Side-chain recognition at the surface of a putative acetyltransferase

The target is a putative acetyltransferase from Chloroflexota, possibly one domain of a larger protein, and the binder is a helical miniprotein of 88 residues.

Target sequence: MYIELMREVTDEIIAAFEKLMPQLNHHLSAPTHDELQKMAASQATHVFFARLPDEHGQIVGSATLGTYRTPTGLHAWIEDVVVDRSARRKGVGRALTEACLEQARALGLSEVNLTSRSARCAANLLYQAMGFIRRETNLYRYSLQD

Starting binder: MSDAEIYRALMRKLKRNMRQVFRQARALGHSREQAKDQAADIGYDYLGLARQNPEKAAAIRALQGDATDDEIMKDLMQQADDDDDFWQ

Backbone model:
Amino acid sequence: MYIELMREVTDEIIAAFEKLMPQLNHHLSAPTHDELQKMAASQATHVFFARLPDEHGQIVGSATLGTYRTPTGLHAWIEDVVVDRSARRKGVGRALTEACLEQARALGLSEVNLTSRSARCAANLLYQAMGFIRRETNLYRYSLQD
Amino acid sequence: MSDAEIYRALMRKLKRNMRQVFRQARALGHSREQAKDQAADIGYDYLGLARQNPEKAAAIRALQGDATDDEIMKDLMQQADDDDDFWQ
Repeated sequence: MYIELMREVTDEIIAAFEKLMPQLNHHLSAPTHDELQKMAASQATHVFFARLPDEHGQIVGSATLGTYRTPTGLHAWIEDVVVDRSARRKGVGRALTEACLEQARALGLSEVNLTSRSARCAANLLYQAMGFIRRETNLYRYSLQD
Repeated sequence: MSDAEIYRALMRKLKRNMRQVFRQARALGHSREQAKDQAADIGYDYLGLARQNPEKAAAIRALQGDATDDEIMKDLMQQADDDDDFWQ
């Protein structure tokens, strides 16, 4: 298995997101080429891909580390962890999560956050086994679309 | 701890995690087959984590030889299905 950071946008990457995004949420489509270029150019966005079986293999998963700075310091979240259905049970999701944690450590972060739906029972237990602590807090959303 | 003791402790924890995932999935309204499917997922993930630890990886090799995670999990899922109390 080979984990890599997105450094530039390719046709392969676009095709990979076309396949992966509906598996994350069936309403999602792939990002546009322009949106992907903005992600690749951002110092605050770190998009990782997983390939099987090696660096010449197909892209089978993605995860994103997002960062932002506030008066309390640099903060980070792991977003959009998705693994192709055909690549399940091969440690891909864990490896992508580990790559995000390694990147955060290299950036000098002391902690990384994520959210996960309660129905993702196996993933939630995996995060705890990896050392994530389940927090008791509320997540609130305000819609800006009228 | 011996390789056998390490392996037994690993398998106990793996089975406990699988049962926990099964029960949680069932409580959320998943079918028995969907709940078993998620339980299998945590079994694979836990084996993957165990292989990153040198002591646990050595214990797996000592007790399972060259068996793949698929082979280990196939036997484990069969044992679970044969145990009347496992999927409770």

The site on the target combines a loop bearing R88 and R89, a helix bearing R94 and E98, and a stretch from S118 to M130 that passes from loop into helix. The binder faces it with its first two helices. All structures and effects on binding described here are computed estimates, untested by experiment. Each design makes replacements in the running best, initially the starting binder, and replaced positions always belong to the binder.

Design 1. Three replacements fall in helix 1: N to D at position 17, V to K at 21 and Q to M at 24. V21 rests against target C121, A122 and L125, while N17 grazes L125 and Q24 grazes C121. If tested, this design should come out far behind the running best. No reliable binding pose emerges, plausibly because two charges arrive beside a nonpolar patch.

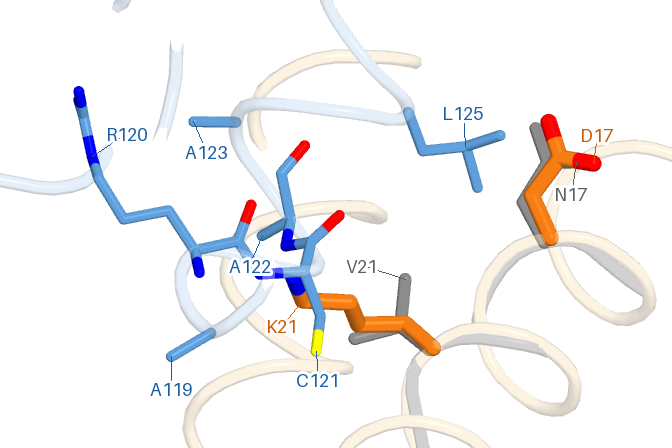
V to K at 21 and N to D at 17, overlaid on the earlier pose near target C121, A122 and L125, with old side chains gray, new ones orange and target residues blue. Here and below, any dashes link polar atoms that lie close in one sampled model; the text follows the consensus of the predictions, so the two can differ.

Design 2. Helix 2 takes D to L at position 37 and I to R at 42. D37 forms salt bridges with target R88 and R89 and a backbone hydrogen bond to R89; I42 lies against target A122, L125 and L126. The predicted outcome for engagement of the target is a large loss. The model cannot place the binder with confidence. Leucine cannot pair with arginines, and arginine suits a hydrophobic surface poorly, so either could be responsible.

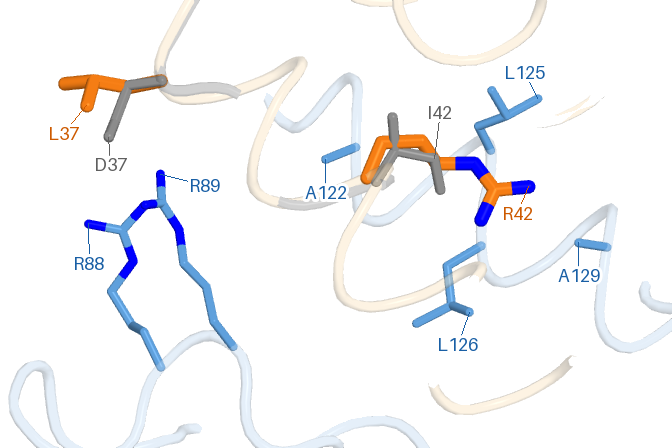
D to L at 37 and I to R at 42, overlaid on the earlier pose near target R88, R89, A122, L125 and L126.

Design 3. The replacements are Q to I at position 38 and Y to E at 44, both in helix 2. Q38 hydrogen-bonds to the backbone of target C121, and Y44 leans on target R89. When they are introduced, predicted binding declines sharply. The pose becomes uncertain. Isoleucine has no side-chain amide for that bond, and glutamate, though complementary to arginine in charge, lacks tyrosine's broad ring.

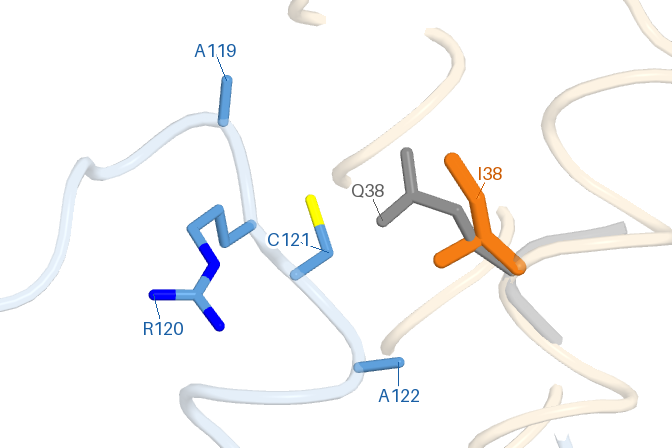
Q to I at 38, overlaid on the earlier pose near target A119 to A122.

Design 4. A to V at position 80 alters a helix 4 residue with no persistent target contact. Placed in the running best, it leaves predicted binding about where it was. Valine makes no lasting contact either, which probably explains the indifference, and alanine stays.

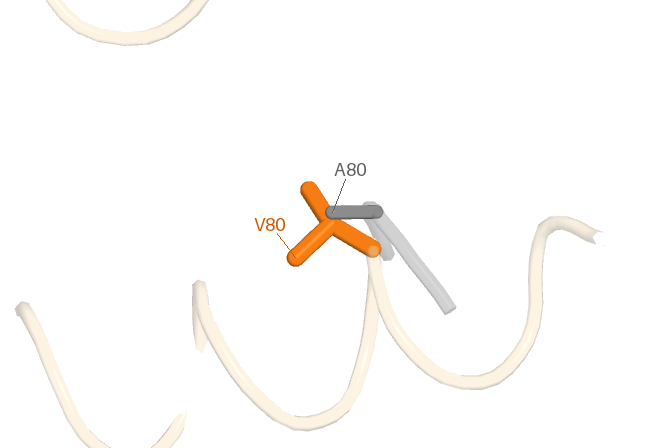
A to V at 80, with no target residue near enough to be drawn.

Design 5. V to S at position 21 accompanies Y to Q at 44. The valine sits on target C121, A122 and L125, the tyrosine on target R89. The computed verdict on binding is strongly unfavorable. No dependable pose is found. Both replacements give up packing surface for a smaller polar group, and their effects cannot be separated.

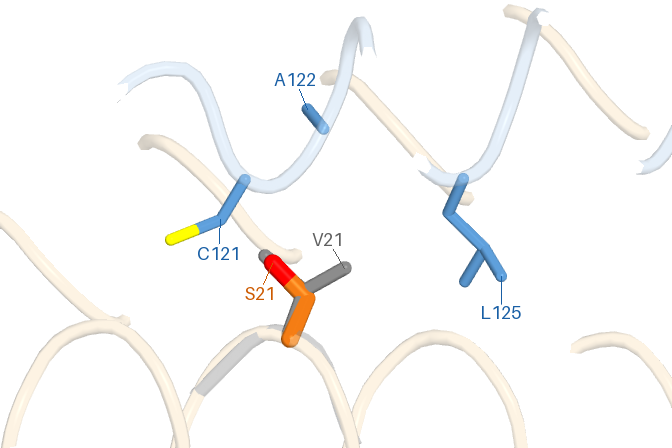
V to S at 21, overlaid on the earlier pose near target C121, A122 and L125.

Design 6. D to E at position 41 lengthens a helix 2 side chain that forms salt bridges with target R88 and R89. This replacement is expected to weaken binding. E41 keeps the bridge to R88 but merely packs against R89, and binder D37 loses its backbone hydrogen bond to R89. Since the charge is unchanged, aspartate's shorter reach appears to matter, and D41 stays.

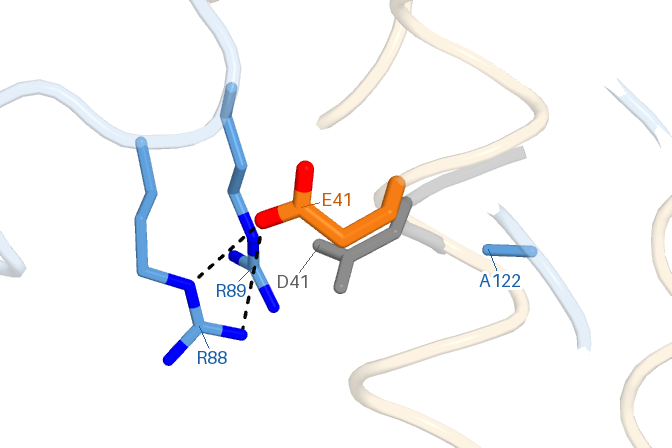
D to E at 41, beside target R88, R89 and A122.

Design 7. The replacements are M to Q at position 1, which has no regular target contact, and A to M at 40, where helix 2 just brushes target R89. If tested, this design should come out ahead of the running best. Q1 stays out of contact, while M40 packs against R89. Methionine covering the arginine's hydrocarbon stem is the likelier cause, though it is not tried alone. Both replacements carry forward.

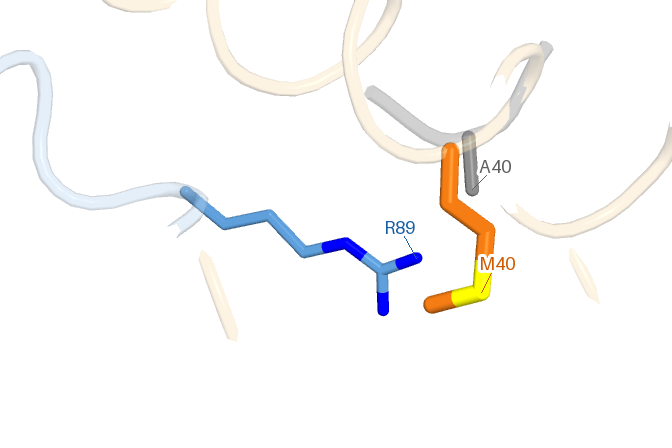
A to M at 40, beside target R89.

Design 8. N to Y at position 17 and V to A at 21 come with R to K at 32. N17 by now rests on target L125, V21 meets target C121, A122 and L125, and R32 has no stable contact. The predicted outcome for engagement is an improvement. Y17 spans L125 and target A129, A21 only skims C121 and L125, and K32 stays clear. Binder Q38 loses a hydrogen bond it had acquired to the backbone of target A119. The ring's wider coverage may outweigh the lost contacts, but credit cannot be assigned. All three replacements are kept.

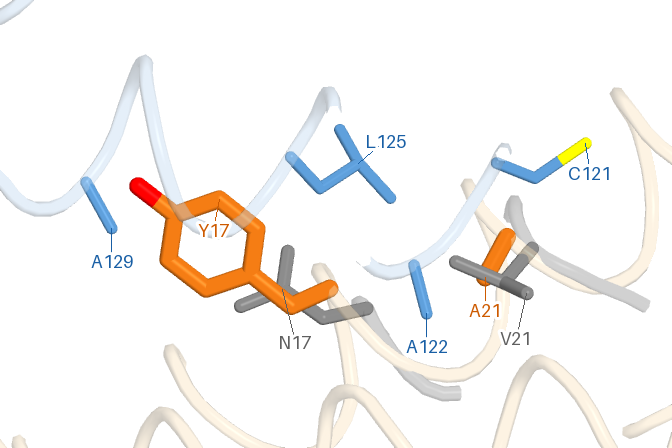
V to A at 21 and N to Y at 17, beside target C121, A122, L125 and A129.

Design 9. Q to L at position 20 changes a helix 1 residue lying against target L125. When it is introduced, predicted binding holds roughly steady. Leucine meets the same residue, suggesting that glutamine's methylene groups already supply the useful packing. Q20 remains.

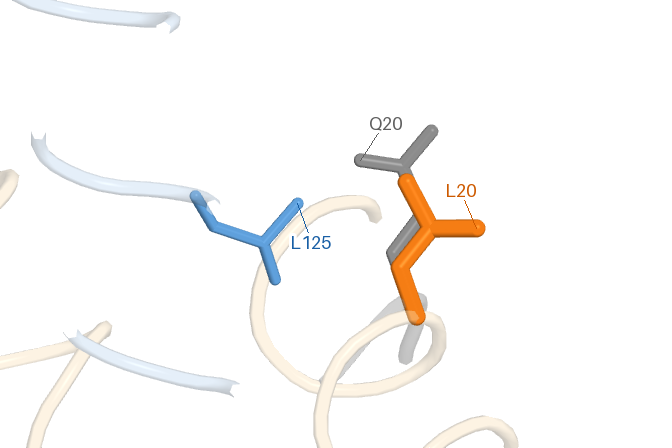
Q to L at 20, beside target L125.

Design 10. H to F at position 30 changes the loop between helices 1 and 2, where histidine lightly touches target A119. Placed in the running best, it shifts predicted binding favorably. F30 packs against A119 as binder L28 loses that contact, and binder Q38 regains its hydrogen bond to the A119 backbone. The less polar ring probably suits alanine's methyl group and may help seat the glutamine. This design becomes the running best.

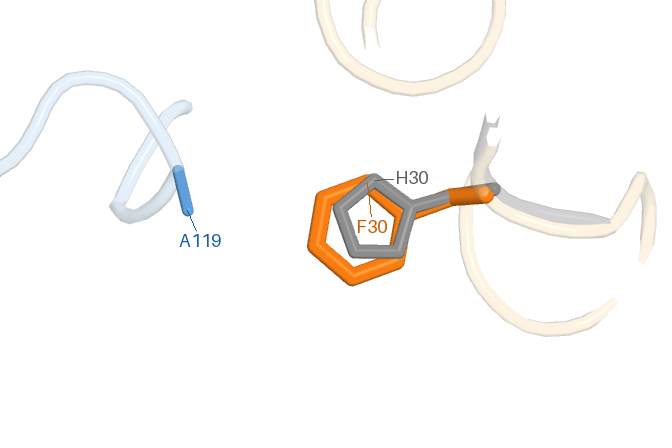
H to F at 30, beside target A119.

Design 11. The replacements are Y to V at position 17, Q to I at 38 and D to L at 45. Y17 covers target L125 and A129, Q38 hydrogen-bonds to the backbone of target A119, C121 and A122, and D45 rests on target L126. The call on modeled binding is strongly unfavorable. The binder has no trustworthy pose. As in design 3, isoleucine forfeits the glutamine's hydrogen bonding, though losing the ring or the aspartate could also contribute.

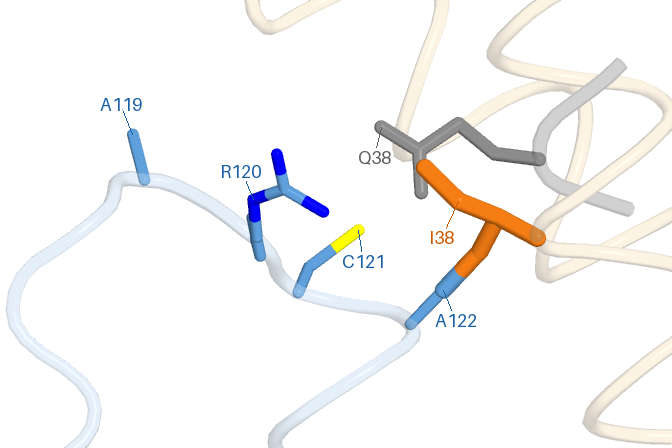
Q to I at 38, near target A119 to A122.

Design 12. Helix 1 takes R to T at position 8 and A to L at 21. R8 has no sustained target contact, and A21 skims target C121 and L125. The pair is expected to weaken binding greatly. No convincing pose results. Leucine may overfill a space that accommodated valine in the starting binder, although threonine, a poor helix former, could also unsettle the fold.

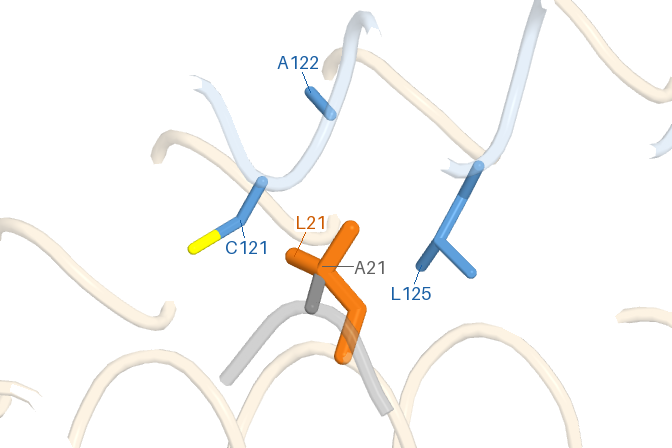
A to L at 21, near target C121, A122 and L125.

Design 13. Helix 2 takes D to F at position 41, D to I at 45 and L to V at 49. D41 pairs with target R88 and R89, D45 meets target L126, and L49 lies against target R94, A129 and M130. If tested, this design should finish far behind the running best. Its placement is unresolved. Losing the salt bridges is a likely cause, perhaps compounded by two beta-branched residues in the helix and a shorter reach at 49.

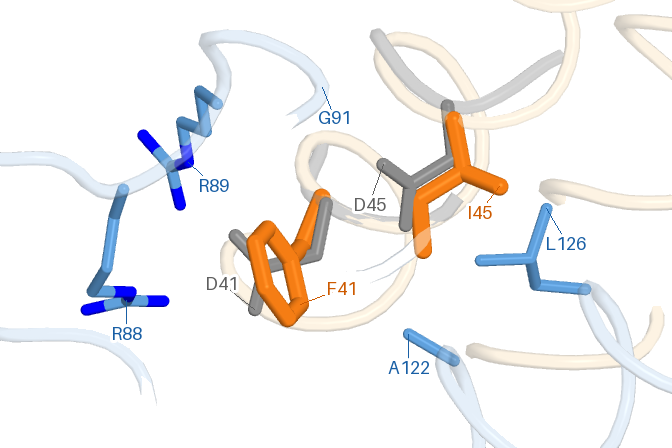
D to I at 45 and D to F at 41, overlaid on the earlier pose near target R88, R89, A122 and L126.

Design 14. A to E at position 21 joins Y to D at 44. The alanine lightly contacts target C121 and L125, and the tyrosine lies along target R89. The predicted outcome for engagement is a heavy loss. The model settles on no credible pose. Glutamate would bring bulk and charge to a nonpolar patch, and an acid at 44 may again be a poor substitute for the ring.

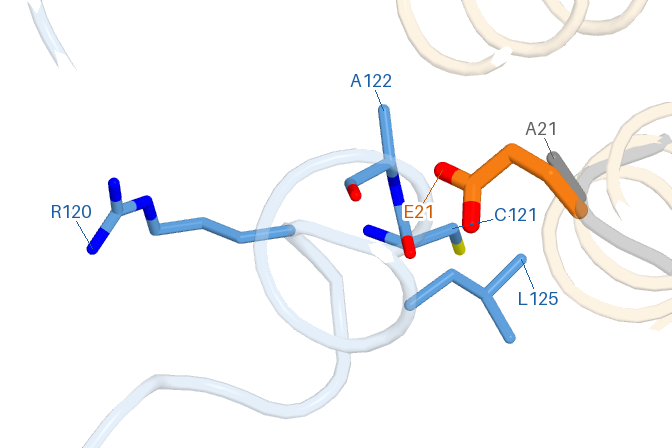
A to E at 21, overlaid on the earlier pose near target C121, A122 and L125.

Design 15. The replacements are D to E at position 37, M to V at 40 and Q to W at 52. D37 bridges target R88 and R89, M40 packs against R89, and Q52 hydrogen-bonds to target E98. When they are introduced, predicted binding declines. E37 keeps only the R89 salt bridge, losing the R88 bridge and the backbone hydrogen bond. V40 still meets R89, but W52 merely grazes target R94 and E98. New packing of binder Y46 on target A129 apparently cannot offset the lost polar contacts, and the running best stands.

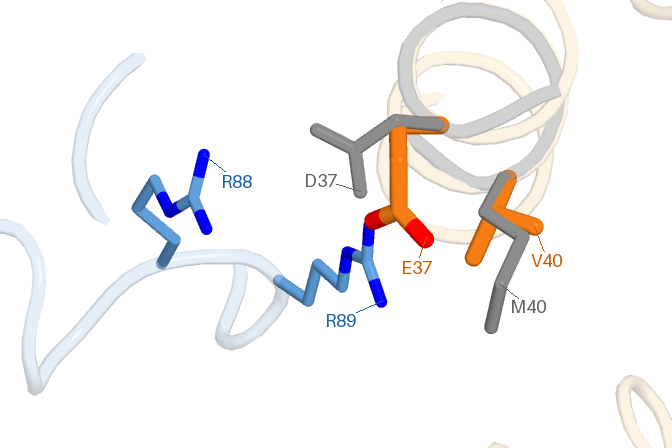
D to E at 37 and M to V at 40, beside target R88 and R89.

Design 16. A to W at position 25, in helix 1, comes with M to Y at 40 and D to S at 41. A25 brushes target C121, M40 rests on target R89, and D41 pairs with target R88 and R89. Placed in the running best, these replacements shift predicted binding very unfavorably. No pose is well supported. Serine cannot form the salt bridges, and either new ring might crowd the interface.

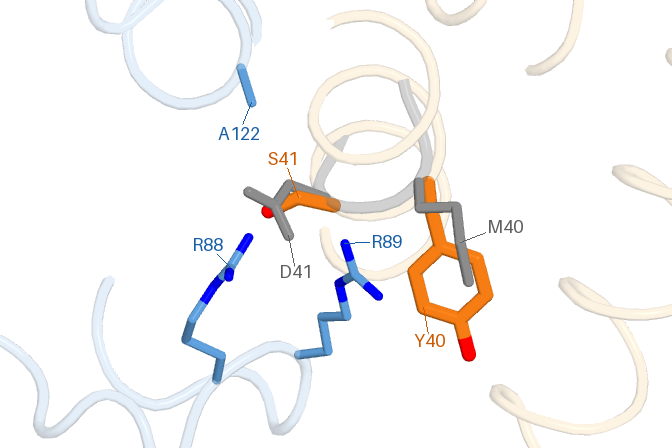
D to S at 41 and M to Y at 40, overlaid on the earlier pose near target R88 and R89.

Design 17. A to F at position 21 is combined with Y to Q at 44. A21 is in light contact with target C121 and L125, and Y44 covers target R89. The computed verdict is decidedly unfavorable. The binder's orientation is left in doubt. Phenylalanine may be too large, but design 5 shares the replacement at 44, so losing tyrosine could account for both results.

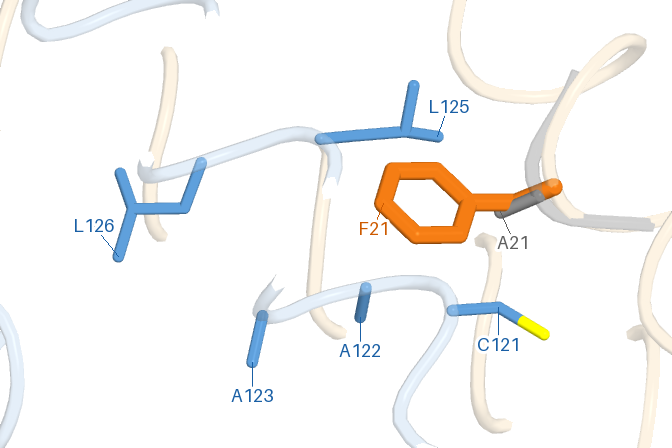
A to F at 21, overlaid on the earlier pose near target C121, A122, L125 and L126.

Design 18. The replacements are Q to F at position 24 and D to K at 41. Q24 now lies against target C121, and D41 bridges target R88 and R89. They are expected to weaken binding severely. No reliable complex is obtained. Lysine probably turns attraction to the arginines into repulsion, obscuring any effect of the phenylalanine.

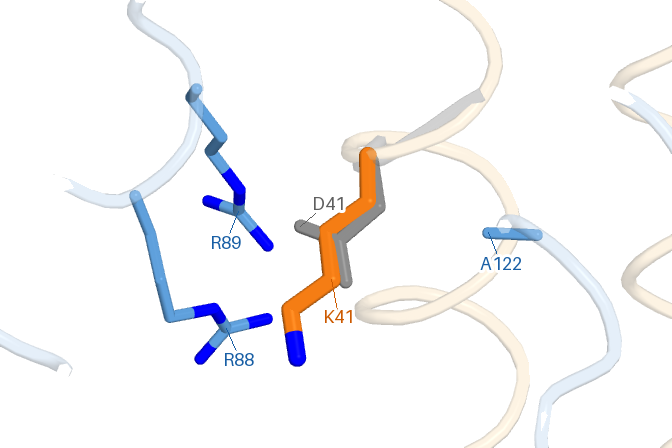
D to K at 41, overlaid on the earlier pose near target R88 and R89.

The best design overall is design 10, which differs from the start by Q1, Y17, A21, F30, K32 and M40. It is predicted to bind far better than the starting binder, and its interface is modeled with confidence.

Final binder: QSDAEIYRALMRKLKRYMRQAFRQARALGFSKEQAKDQAMDIGYDYLGLARQNPEKAAAIRALQGDATDDEIMKDLMQQADDDDDFWQ

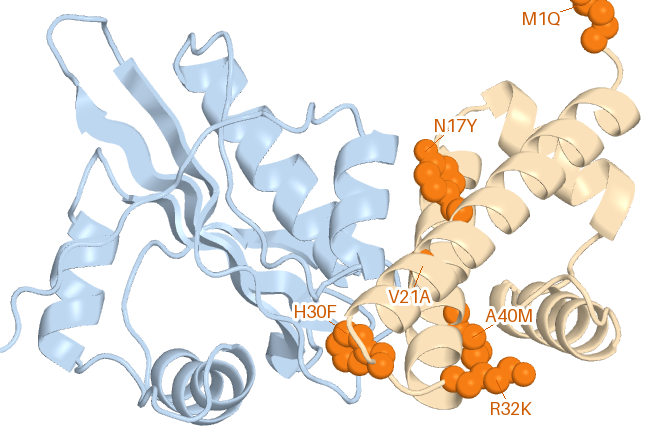
The whole final complex, with the target pale blue, the binder pale orange and side chains that differ from the start as orange spheres.

At target R88 and R89, the predictions favor aspartates at binder positions 37 and 41, with methionine at 40 and tyrosine at 44 packed against R89. Even glutamate is a poorer fit at 41. Every design lacking D37, D41 or Y44 is predicted to bind less well, although only position 41 is changed in isolation.

Along target A119 to M130, the predictions favor nonpolar packing around a polar anchor, binder Q38, whose amide bonds to the target backbone. On the binder, F30 covers target A119, Y17 spans target L125 and A129, I42 meets target A122, L125 and L126, and L49 reaches target R94, A129 and M130. Binder Q20, Q24 and D45 add packing, with leucine about as good at 20, and binder Q52 hydrogen-bonds to target E98. Position 21 appears to need a small nonpolar residue, alanine or valine, though that evidence comes from combined replacements.

The predictions argue against charge or bulk at binder position 21, charge at 42, and hydrophobic replacements that remove the salt bridges at 37 and 41 or the hydrogen bonding at 38.